Biochemist: How does the starting nanobody sit on its target, a PH domain-containing protein from Eupercaria?

Target sequence: MSKLDEHGKWRKHWFVLCDTSLRYYRDIEAEELNDLDGEIDLASCVNVSDCEVEKNYGLQIQTKRAVFTLSAMTSRIQRNWVKLLKQAIQYNLQ

Starting nanobody: QVQLVESGGGLAKPGGSLRLSCVATGTFDSIKNAGWYRQAPGKDRELVAEITSGGSTNYADSVKGRFTISRDDAKNAVYLQMSDLKSEDTAVYYCNIVVIFIGDDYKLERNYWGQGTRVTVSS

Predicted complex (target, then binder):
Amino acid sequence: MSKLDEHGKWRKHWFVLCDTSLRYYRDIEAEELNDLDGEIDLASCVNVSDCEVEKNYGLQIQTKRAVFTLSAMTSRIQRNWVKLLKQAIQYNLQ
Amino acid sequence: QVQLVESGGGLAKPGGSLRLSCVATGTFDSIKNAGWYRQAPGKDRELVAEITSGGSTNYADSVKGRFTISRDDAKNAVYLQMSDLKSEDTAVYYCNIVVIFIGDDYKLERNYWGQGTRVTVSS
């Protein structure tokens, strides 16, 4: 998937979904070196929804502090990510 | 679905030994981190031992030199060898395993807990 950065540019990342966070790395090699590009705290997450983006298939992660915009290459990948993130949010509310 | 099956608990005398086993069943790609926790009556759950995918281990001070954690990735199993057991080791022991699922564009890490196995050490 790609993530929209603070300058409005799309950056490609390797995403690792953990119980309490969504971590993202430049690629798989960066993950092996623990060289993190960023992290989204799922415990503070209030909503995940699909959204319209210029190209591909978008989704938004809304937290108490920020909104993160991601895009997937296919509708199937986007729907799967929305489902996984919604499940992770519910797990954190337990 | 992933489930953890714990075994090996029971009654022991002081100075005795027990070996706990935890087997992860279901569909997943690998085990990342695994560990054993325990909860004595009236106390909070505490870490006993943990082992990483690379084999690095960490132990609570109260069990160092007496307990040994190990893993068998071919069997998806994690073990706790308990030796020189003391009455203070009496607790319910819980297996904790972080499993990895690998998708086309992502990696999923999920934490699972066993239901607990009781260890009682009494004279």

Structural biologist: Every structure and outcome here is computed, not measured. Numbering runs sequentially along each chain, with no antibody scheme.

The binder lays its CDR3 loop along a target strand, with Lys107 and Glu109 making backbone hydrogen bonds to it. Binder Tyr106 and Leu108 reach the neighbouring target helix.

Biochemist: What happens with binder aspartate 105 to glycine plus arginine 110 to aspartate?

Structural biologist: Asp105 only grazes target Met1, Trp14 and Ile77, as Arg110 does target Asp19, Leu84 and Gln87. The pair is predicted to be harmful. The mutant cannot be placed reliably, and neither swap can be singled out.

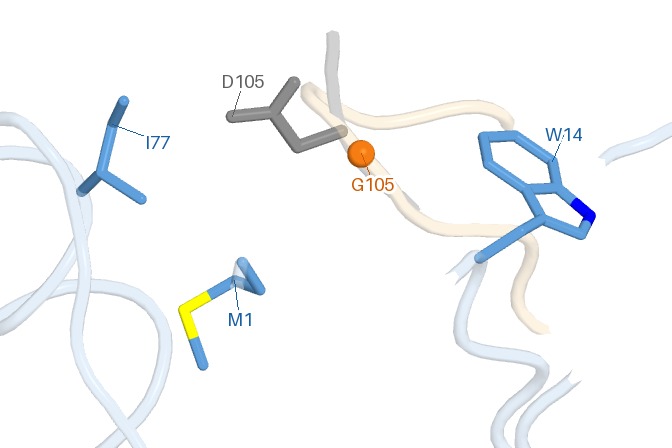
Aspartate 105 to glycine near target Met1, Trp14 and Ile77, with old in gray, new in orange and target residues in blue. Dashes in these pictures mark polar contacts in a single prediction; the discussion ignores those that don't recur across predictions.

Biochemist: And aspartate 104 to glutamate?

Structural biologist: Asp104 has no consistent partner in the starting design. The swap is predicted to be harmless. Glu104 forms a salt bridge with target Arg76, apparently of little net value, and is not kept.

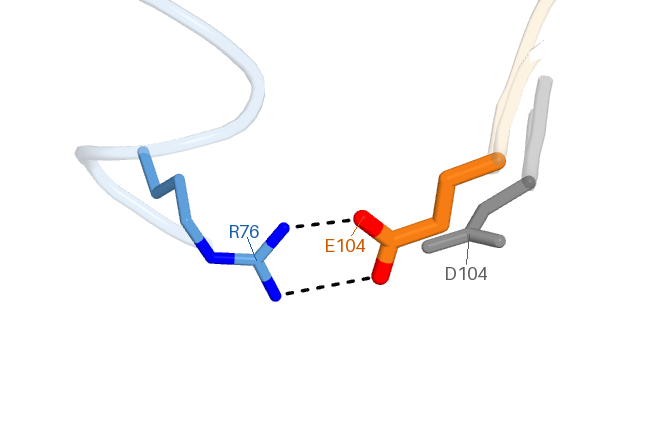
Aspartate 104 to glutamate beside target Arg76.

Biochemist: What about glutamate 109 to histidine with asparagine 111 to glutamine?

Structural biologist: Glu109 lies against target Val16 and Cys18 and bonds to the Leu17 backbone, close to the like-charged Glu31. Asn111's backbone bonds to target Asp19. The modelled interaction gets weaker, leaving no dependable arrangement to show why.

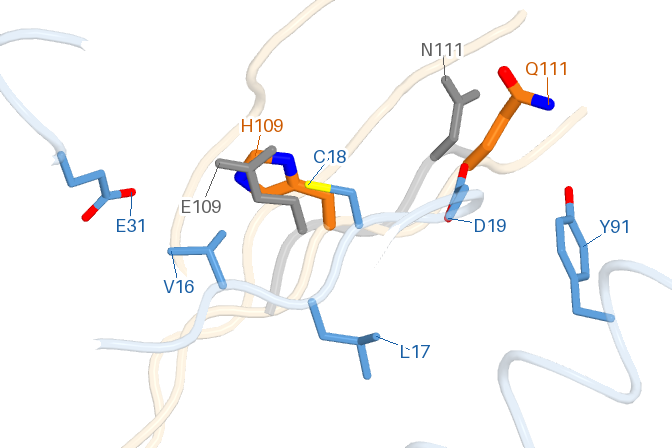
Glutamate 109 to histidine and asparagine 111 to glutamine, with target Val16, Cys18 and Asp19.

Biochemist: Suppose aspartate 104 to glutamate comes with asparagine 111 to histidine?

Structural biologist: Of the old residues, only Asn111 has a steady partner, target Asp19. The prediction is essentially unchanged, so neither swap stays. Glu104 reaches target Arg76 while His111 merely brushes Asp19.

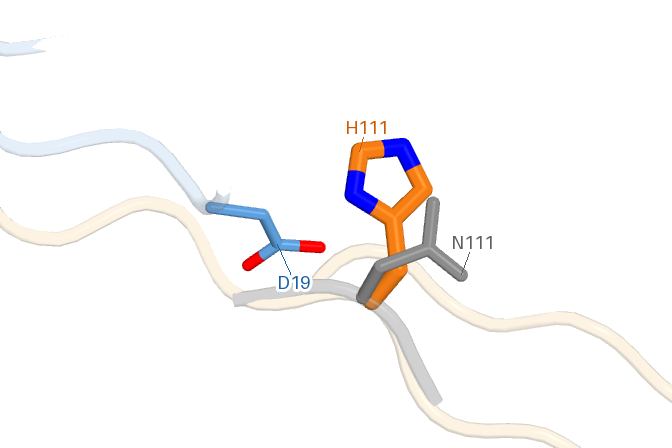
Asparagine 111 to histidine beside target Asp19.

Biochemist: How about binder alanine 34 to glycine, in CDR1, with arginine 110 to tyrosine?

Structural biologist: Ala34 makes no regular target contact, and Arg110 only light ones. There is no predicted gain or loss. Tyr110 settles against target Cys18 and Asn111 adds a hydrogen bond to target Asp19, but the start remains the best design so far.

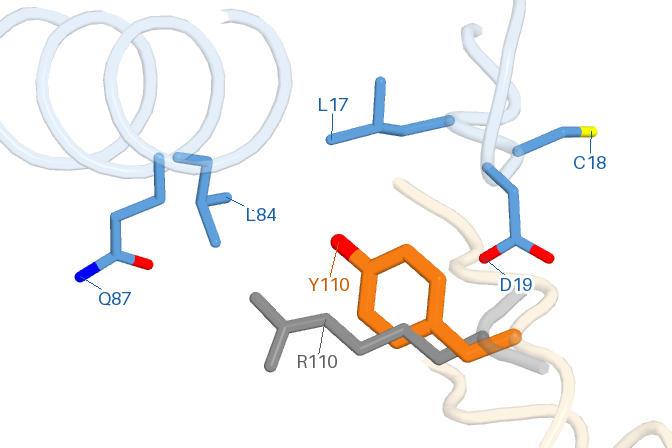
Arginine 110 to tyrosine among target Cys18, Asp19, Leu84 and Gln87.

Biochemist: What does lysine 107 to valine do?

Structural biologist: Lys107 lies across target Trp14 and Val16, forms a salt bridge with Glu31, and pairs its backbone with Phe15 and Leu17. Valine brings a predicted loss and an uncertain placement. A short, branched side chain probably cannot stand in for lysine's slender stem and charged tip.

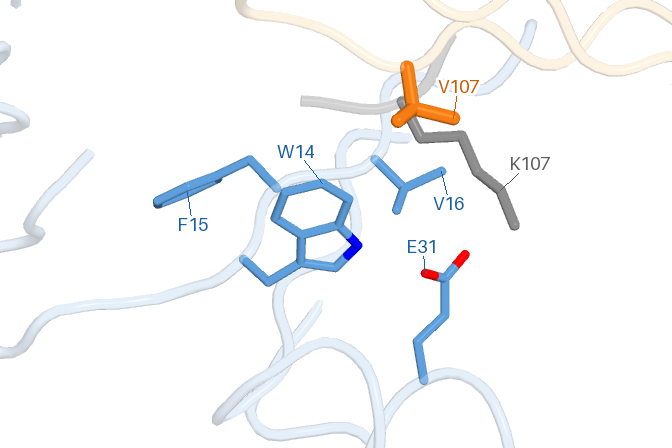
Lysine 107 to valine, with target Trp14, Val16 and Glu31.

Biochemist: And tyrosine 106 to leucine together with lysine 107 to arginine?

Structural biologist: Tyr106 rests on target Trp81 and Leu84, while Lys107 spans target Trp14, Val16 and Glu31. The combination is predicted to be harmful. No trustworthy complex emerges, and the two effects cannot be separated.

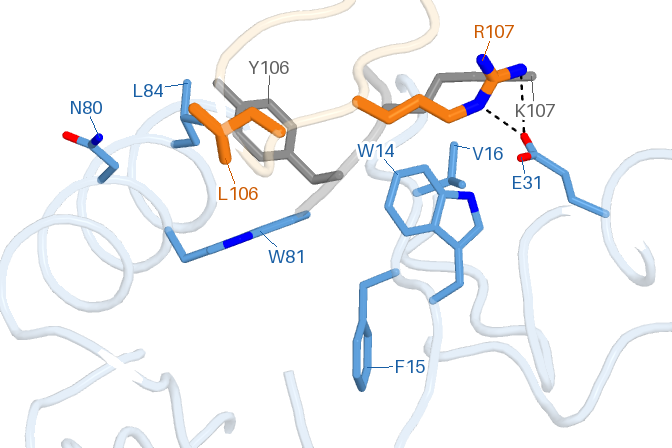
Tyrosine 106 to leucine and lysine 107 to arginine, with target Trp14, Glu31, Trp81 and Leu84.

Biochemist: What about aspartate 105 to serine?

Structural biologist: Asp105 just skims target Met1, Trp14 and Ile77. With serine, the modelled interaction gets weaker and the binder's position becomes unclear. Aspartate seems to matter more than those faint contacts explain.

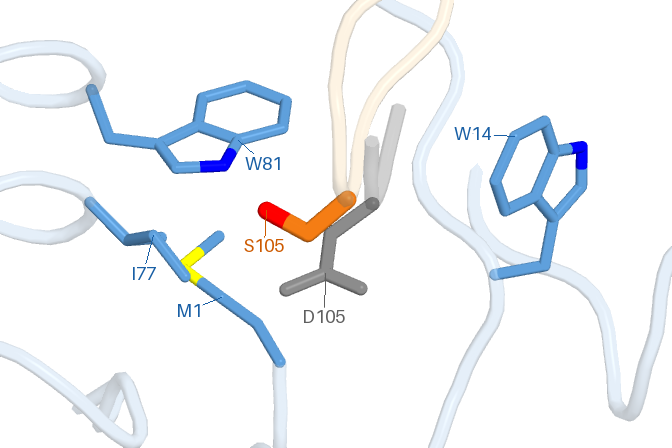
Aspartate 105 to serine near target Met1, Trp14, Ile77 and Trp81.

Biochemist: And lysine 107 to tyrosine?

Structural biologist: This replaces the stem on target Trp14 and Val16 and the charge facing Glu31. It is a predicted loss, with no reliable placement. A rigid, neutral ring presumably fits this spot less well than lysine.

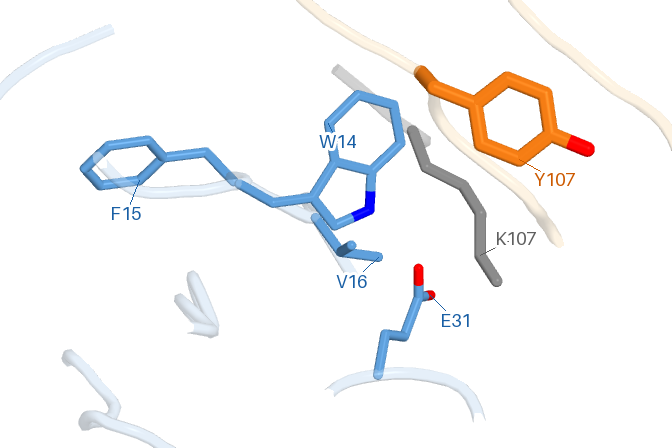
Lysine 107 to tyrosine, with target Trp14, Val16 and Glu31.

Biochemist: How does leucine 108 to valine fare with arginine 110 to tryptophan?

Structural biologist: Leu108 touches target Leu17 and Leu84, and Arg110 sits loosely by target Asp19, Leu84 and Gln87. The pair is predicted to be helpful, making this the best design so far.

Val108 keeps only Leu17. Trp110 spreads over target Cys18, Asp19, Ala88 and Tyr91. Asn111 gains packing and a hydrogen bond with Asp19, while Glu109 leaves Cys18. The broad indole ring plausibly helps by bridging strand and helix, though neither swap is tested alone.

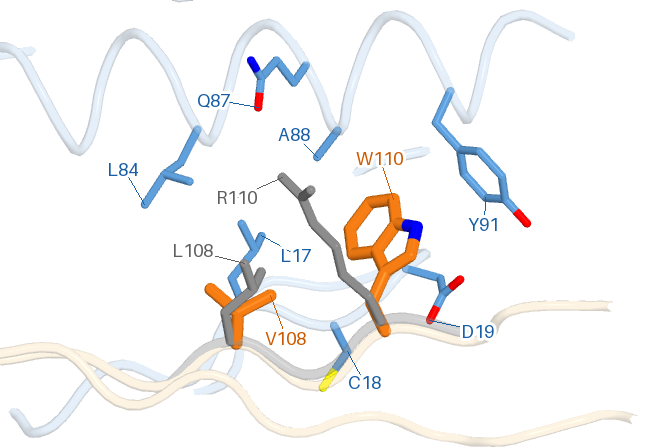
Leucine 108 to valine and arginine 110 to tryptophan, with target Leu17, Cys18, Ala88 and Tyr91.

Biochemist: On that background, what about glutamate 109 to threonine?

Structural biologist: Glu109 still touches target Val16 and bonds to the Leu17 backbone, near Glu31. The predicted loss is large, and the mutant has no convincing placement. Whatever glutamate contributes appears to outweigh any charge repulsion.

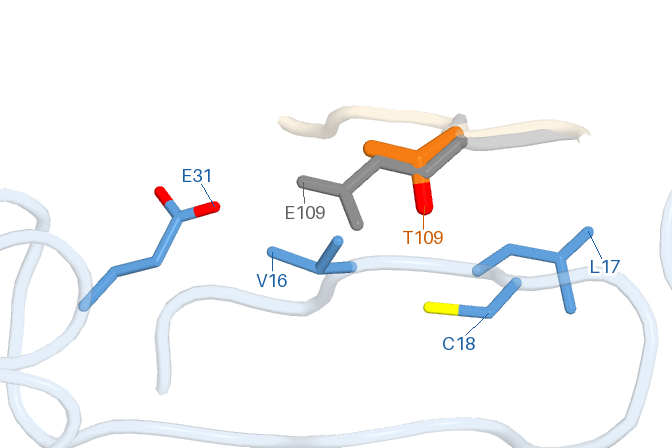
Glutamate 109 to threonine, with target Val16, Leu17, Cys18 and Glu31.

Biochemist: And aspartate 104 to glutamate in this setting?

Structural biologist: Here Asp104 already forms a salt bridge with target Arg76. The modelled interaction holds steady. Glutamate makes the same bridge, suggesting that either length serves, and aspartate stays.

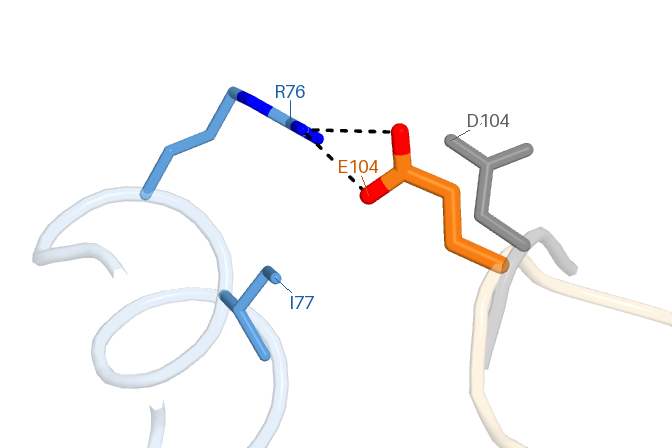
Aspartate 104 to glutamate near target Arg76 and Ile77.

Biochemist: What does asparagine 111 to threonine do?

Structural biologist: Asn111 leans on target Asp19 and hydrogen-bonds to it through both backbone and side chain. Threonine gives a predicted gain and is carried forward. It keeps both kinds of bond without the packing, so the contacts offer no clear explanation. Perhaps its compact side chain holds a hydroxyl in place more readily.

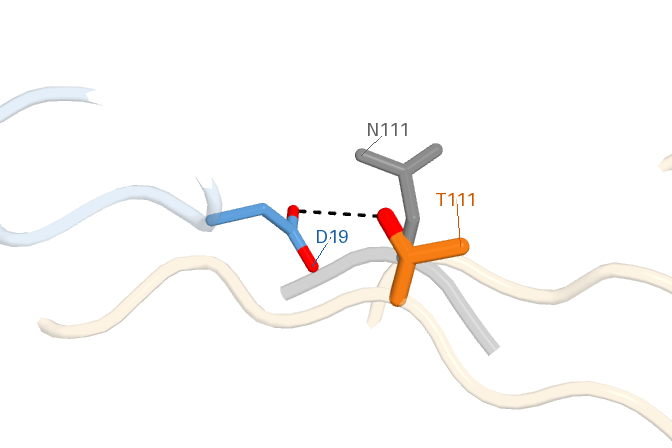
Asparagine 111 to threonine beside target Asp19.

Biochemist: With Thr111 in place, how does glutamate 109 to threonine fare?

Structural biologist: Glu109 now contacts both target Val16 and Cys18, besides its backbone bond to Leu17. The modelled interaction gets much weaker. Thr109 keeps that bond but loses both packing contacts, while binder Asp105 picks up target Ile77. Threonine may be too short to cover the strand as glutamate does.

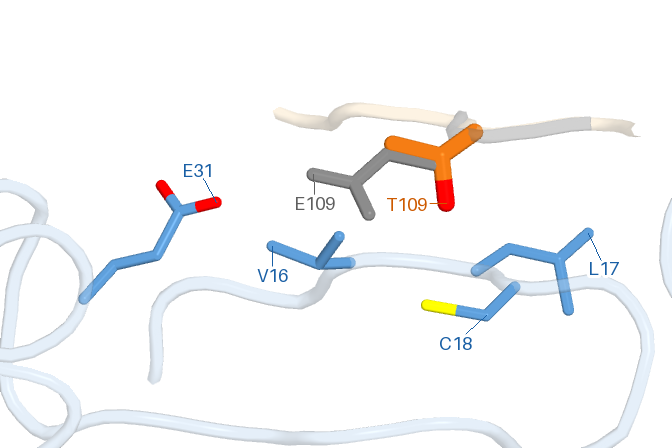
Glutamate 109 to threonine beside target Val16, Leu17, Cys18 and Glu31.

Biochemist: What about lysine 107 to arginine by itself?

Structural biologist: Lys107 lies on target Trp14 and Val16, with backbone bonds to Phe15 and Leu17 and the salt bridge to Glu31. Arginine is predicted to be harmful. It retains all these contacts, so they do not explain the result, but positive charge alone seems insufficient.

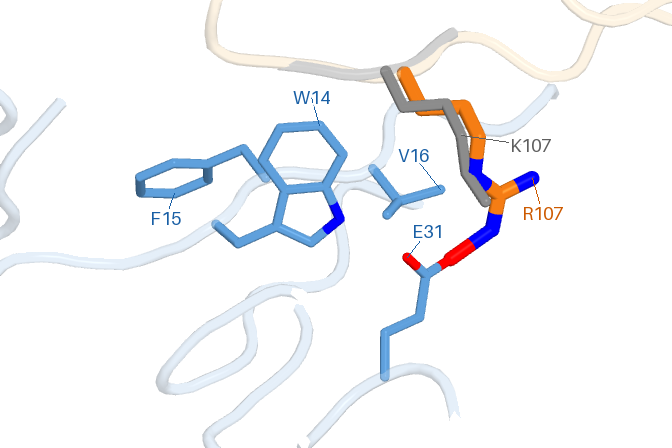
Lysine 107 to arginine, with target Trp14, Phe15, Val16 and Glu31.

Biochemist: And tyrosine 106 to methionine?

Structural biologist: Tyr106 sits against target Trp81 and Leu84, and here also hydrogen-bonds to Asn80. The predicted gain is large, and this becomes the best design so far.

Met106 keeps Trp81 and Leu84 without the Asn80 bond. Binder Asp104 and Asp105 now press against target Ile77, and Asp105 bonds to the backbone of target Met1, although Lys107 loses its backbone bond to target Phe15. A flexible hydrophobic chain may let the loop settle against the helix better than a rigid ring does.

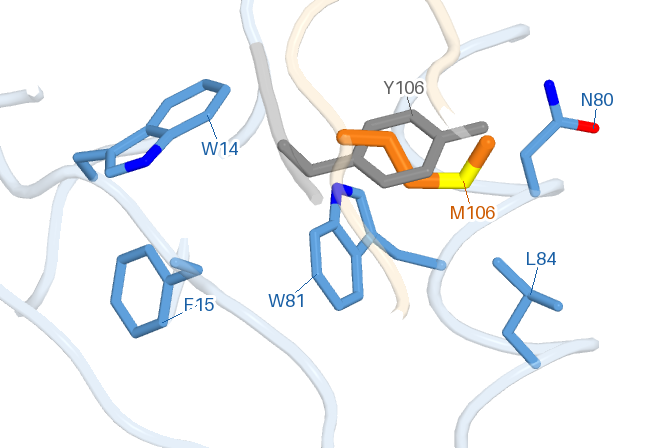
Tyrosine 106 to methionine, with target Asn80, Trp81 and Leu84.

Biochemist: What happens with valine 108 to alanine plus glutamate 109 to leucine?

Structural biologist: Val108 touches target Leu17, and Glu109 covers target Val16 and Cys18 while bonding to the Leu17 backbone. Together the swaps give a predicted loss.

Ala108 touches target Leu84 instead. Leu109 keeps Cys18 and the Leu17 bond and adds a backbone bond to target Asp19, but loses Val16. Binder Trp110 also leaves Cys18. Poorer coverage of the strand may be responsible, through either swap or both.

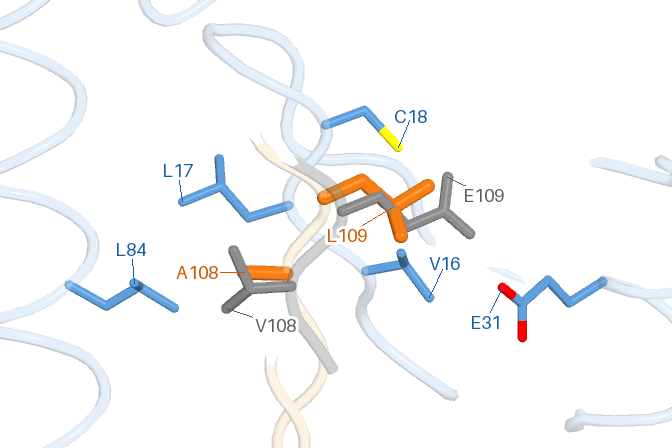
Valine 108 to alanine and glutamate 109 to leucine, with target Val16, Leu17, Cys18 and Leu84.

Biochemist: Which design comes out best overall?

Structural biologist: The one carrying Met106, Val108, Trp110 and Thr111. Its interface is confidently modelled, and its predicted interaction is far stronger than at the start.

Its sequence is: QVQLVESGGGLAKPGGSLRLSCVATGTFDSIKNAGWYRQAPGKDRELVAEITSGGSTNYADSVKGRFTISRDDAKNAVYLQMSDLKSEDTAVYYCNIVVIFIGDDMKVEWTYWGQGTRVTVSS

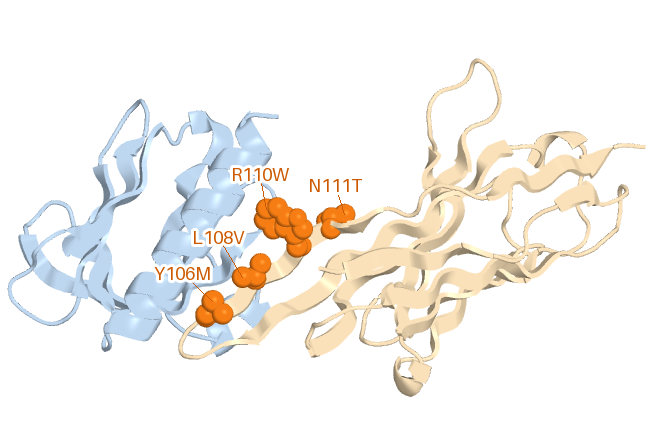
The final complex, with the target pale blue, the binder pale orange and side chains that differ from the start as orange spheres.

Biochemist: So what does this target want from a binder?

Structural biologist: The predictions favor a CDR3 that pairs its backbone with target Leu17 and covers both strand and helix. They favor flexible, hydrophobic methionine at 106 against target Trp81 and Leu84, and small, polar threonine at 111 by target Asp19. Valine at 108 on Leu17 and a broad tryptophan at 110, reaching target Ala88 and Tyr91, are supported as a pair.

They also favor keeping lysine at 107 for target Trp14, Val16 and Glu31, glutamate at 109 over target Val16 and Cys18, and aspartate at 105. Either acidic residue serves at 104, opposite target Arg76. The swaps to avoid are serine at 105, valine, tyrosine or even arginine at 107, and above all threonine at 109.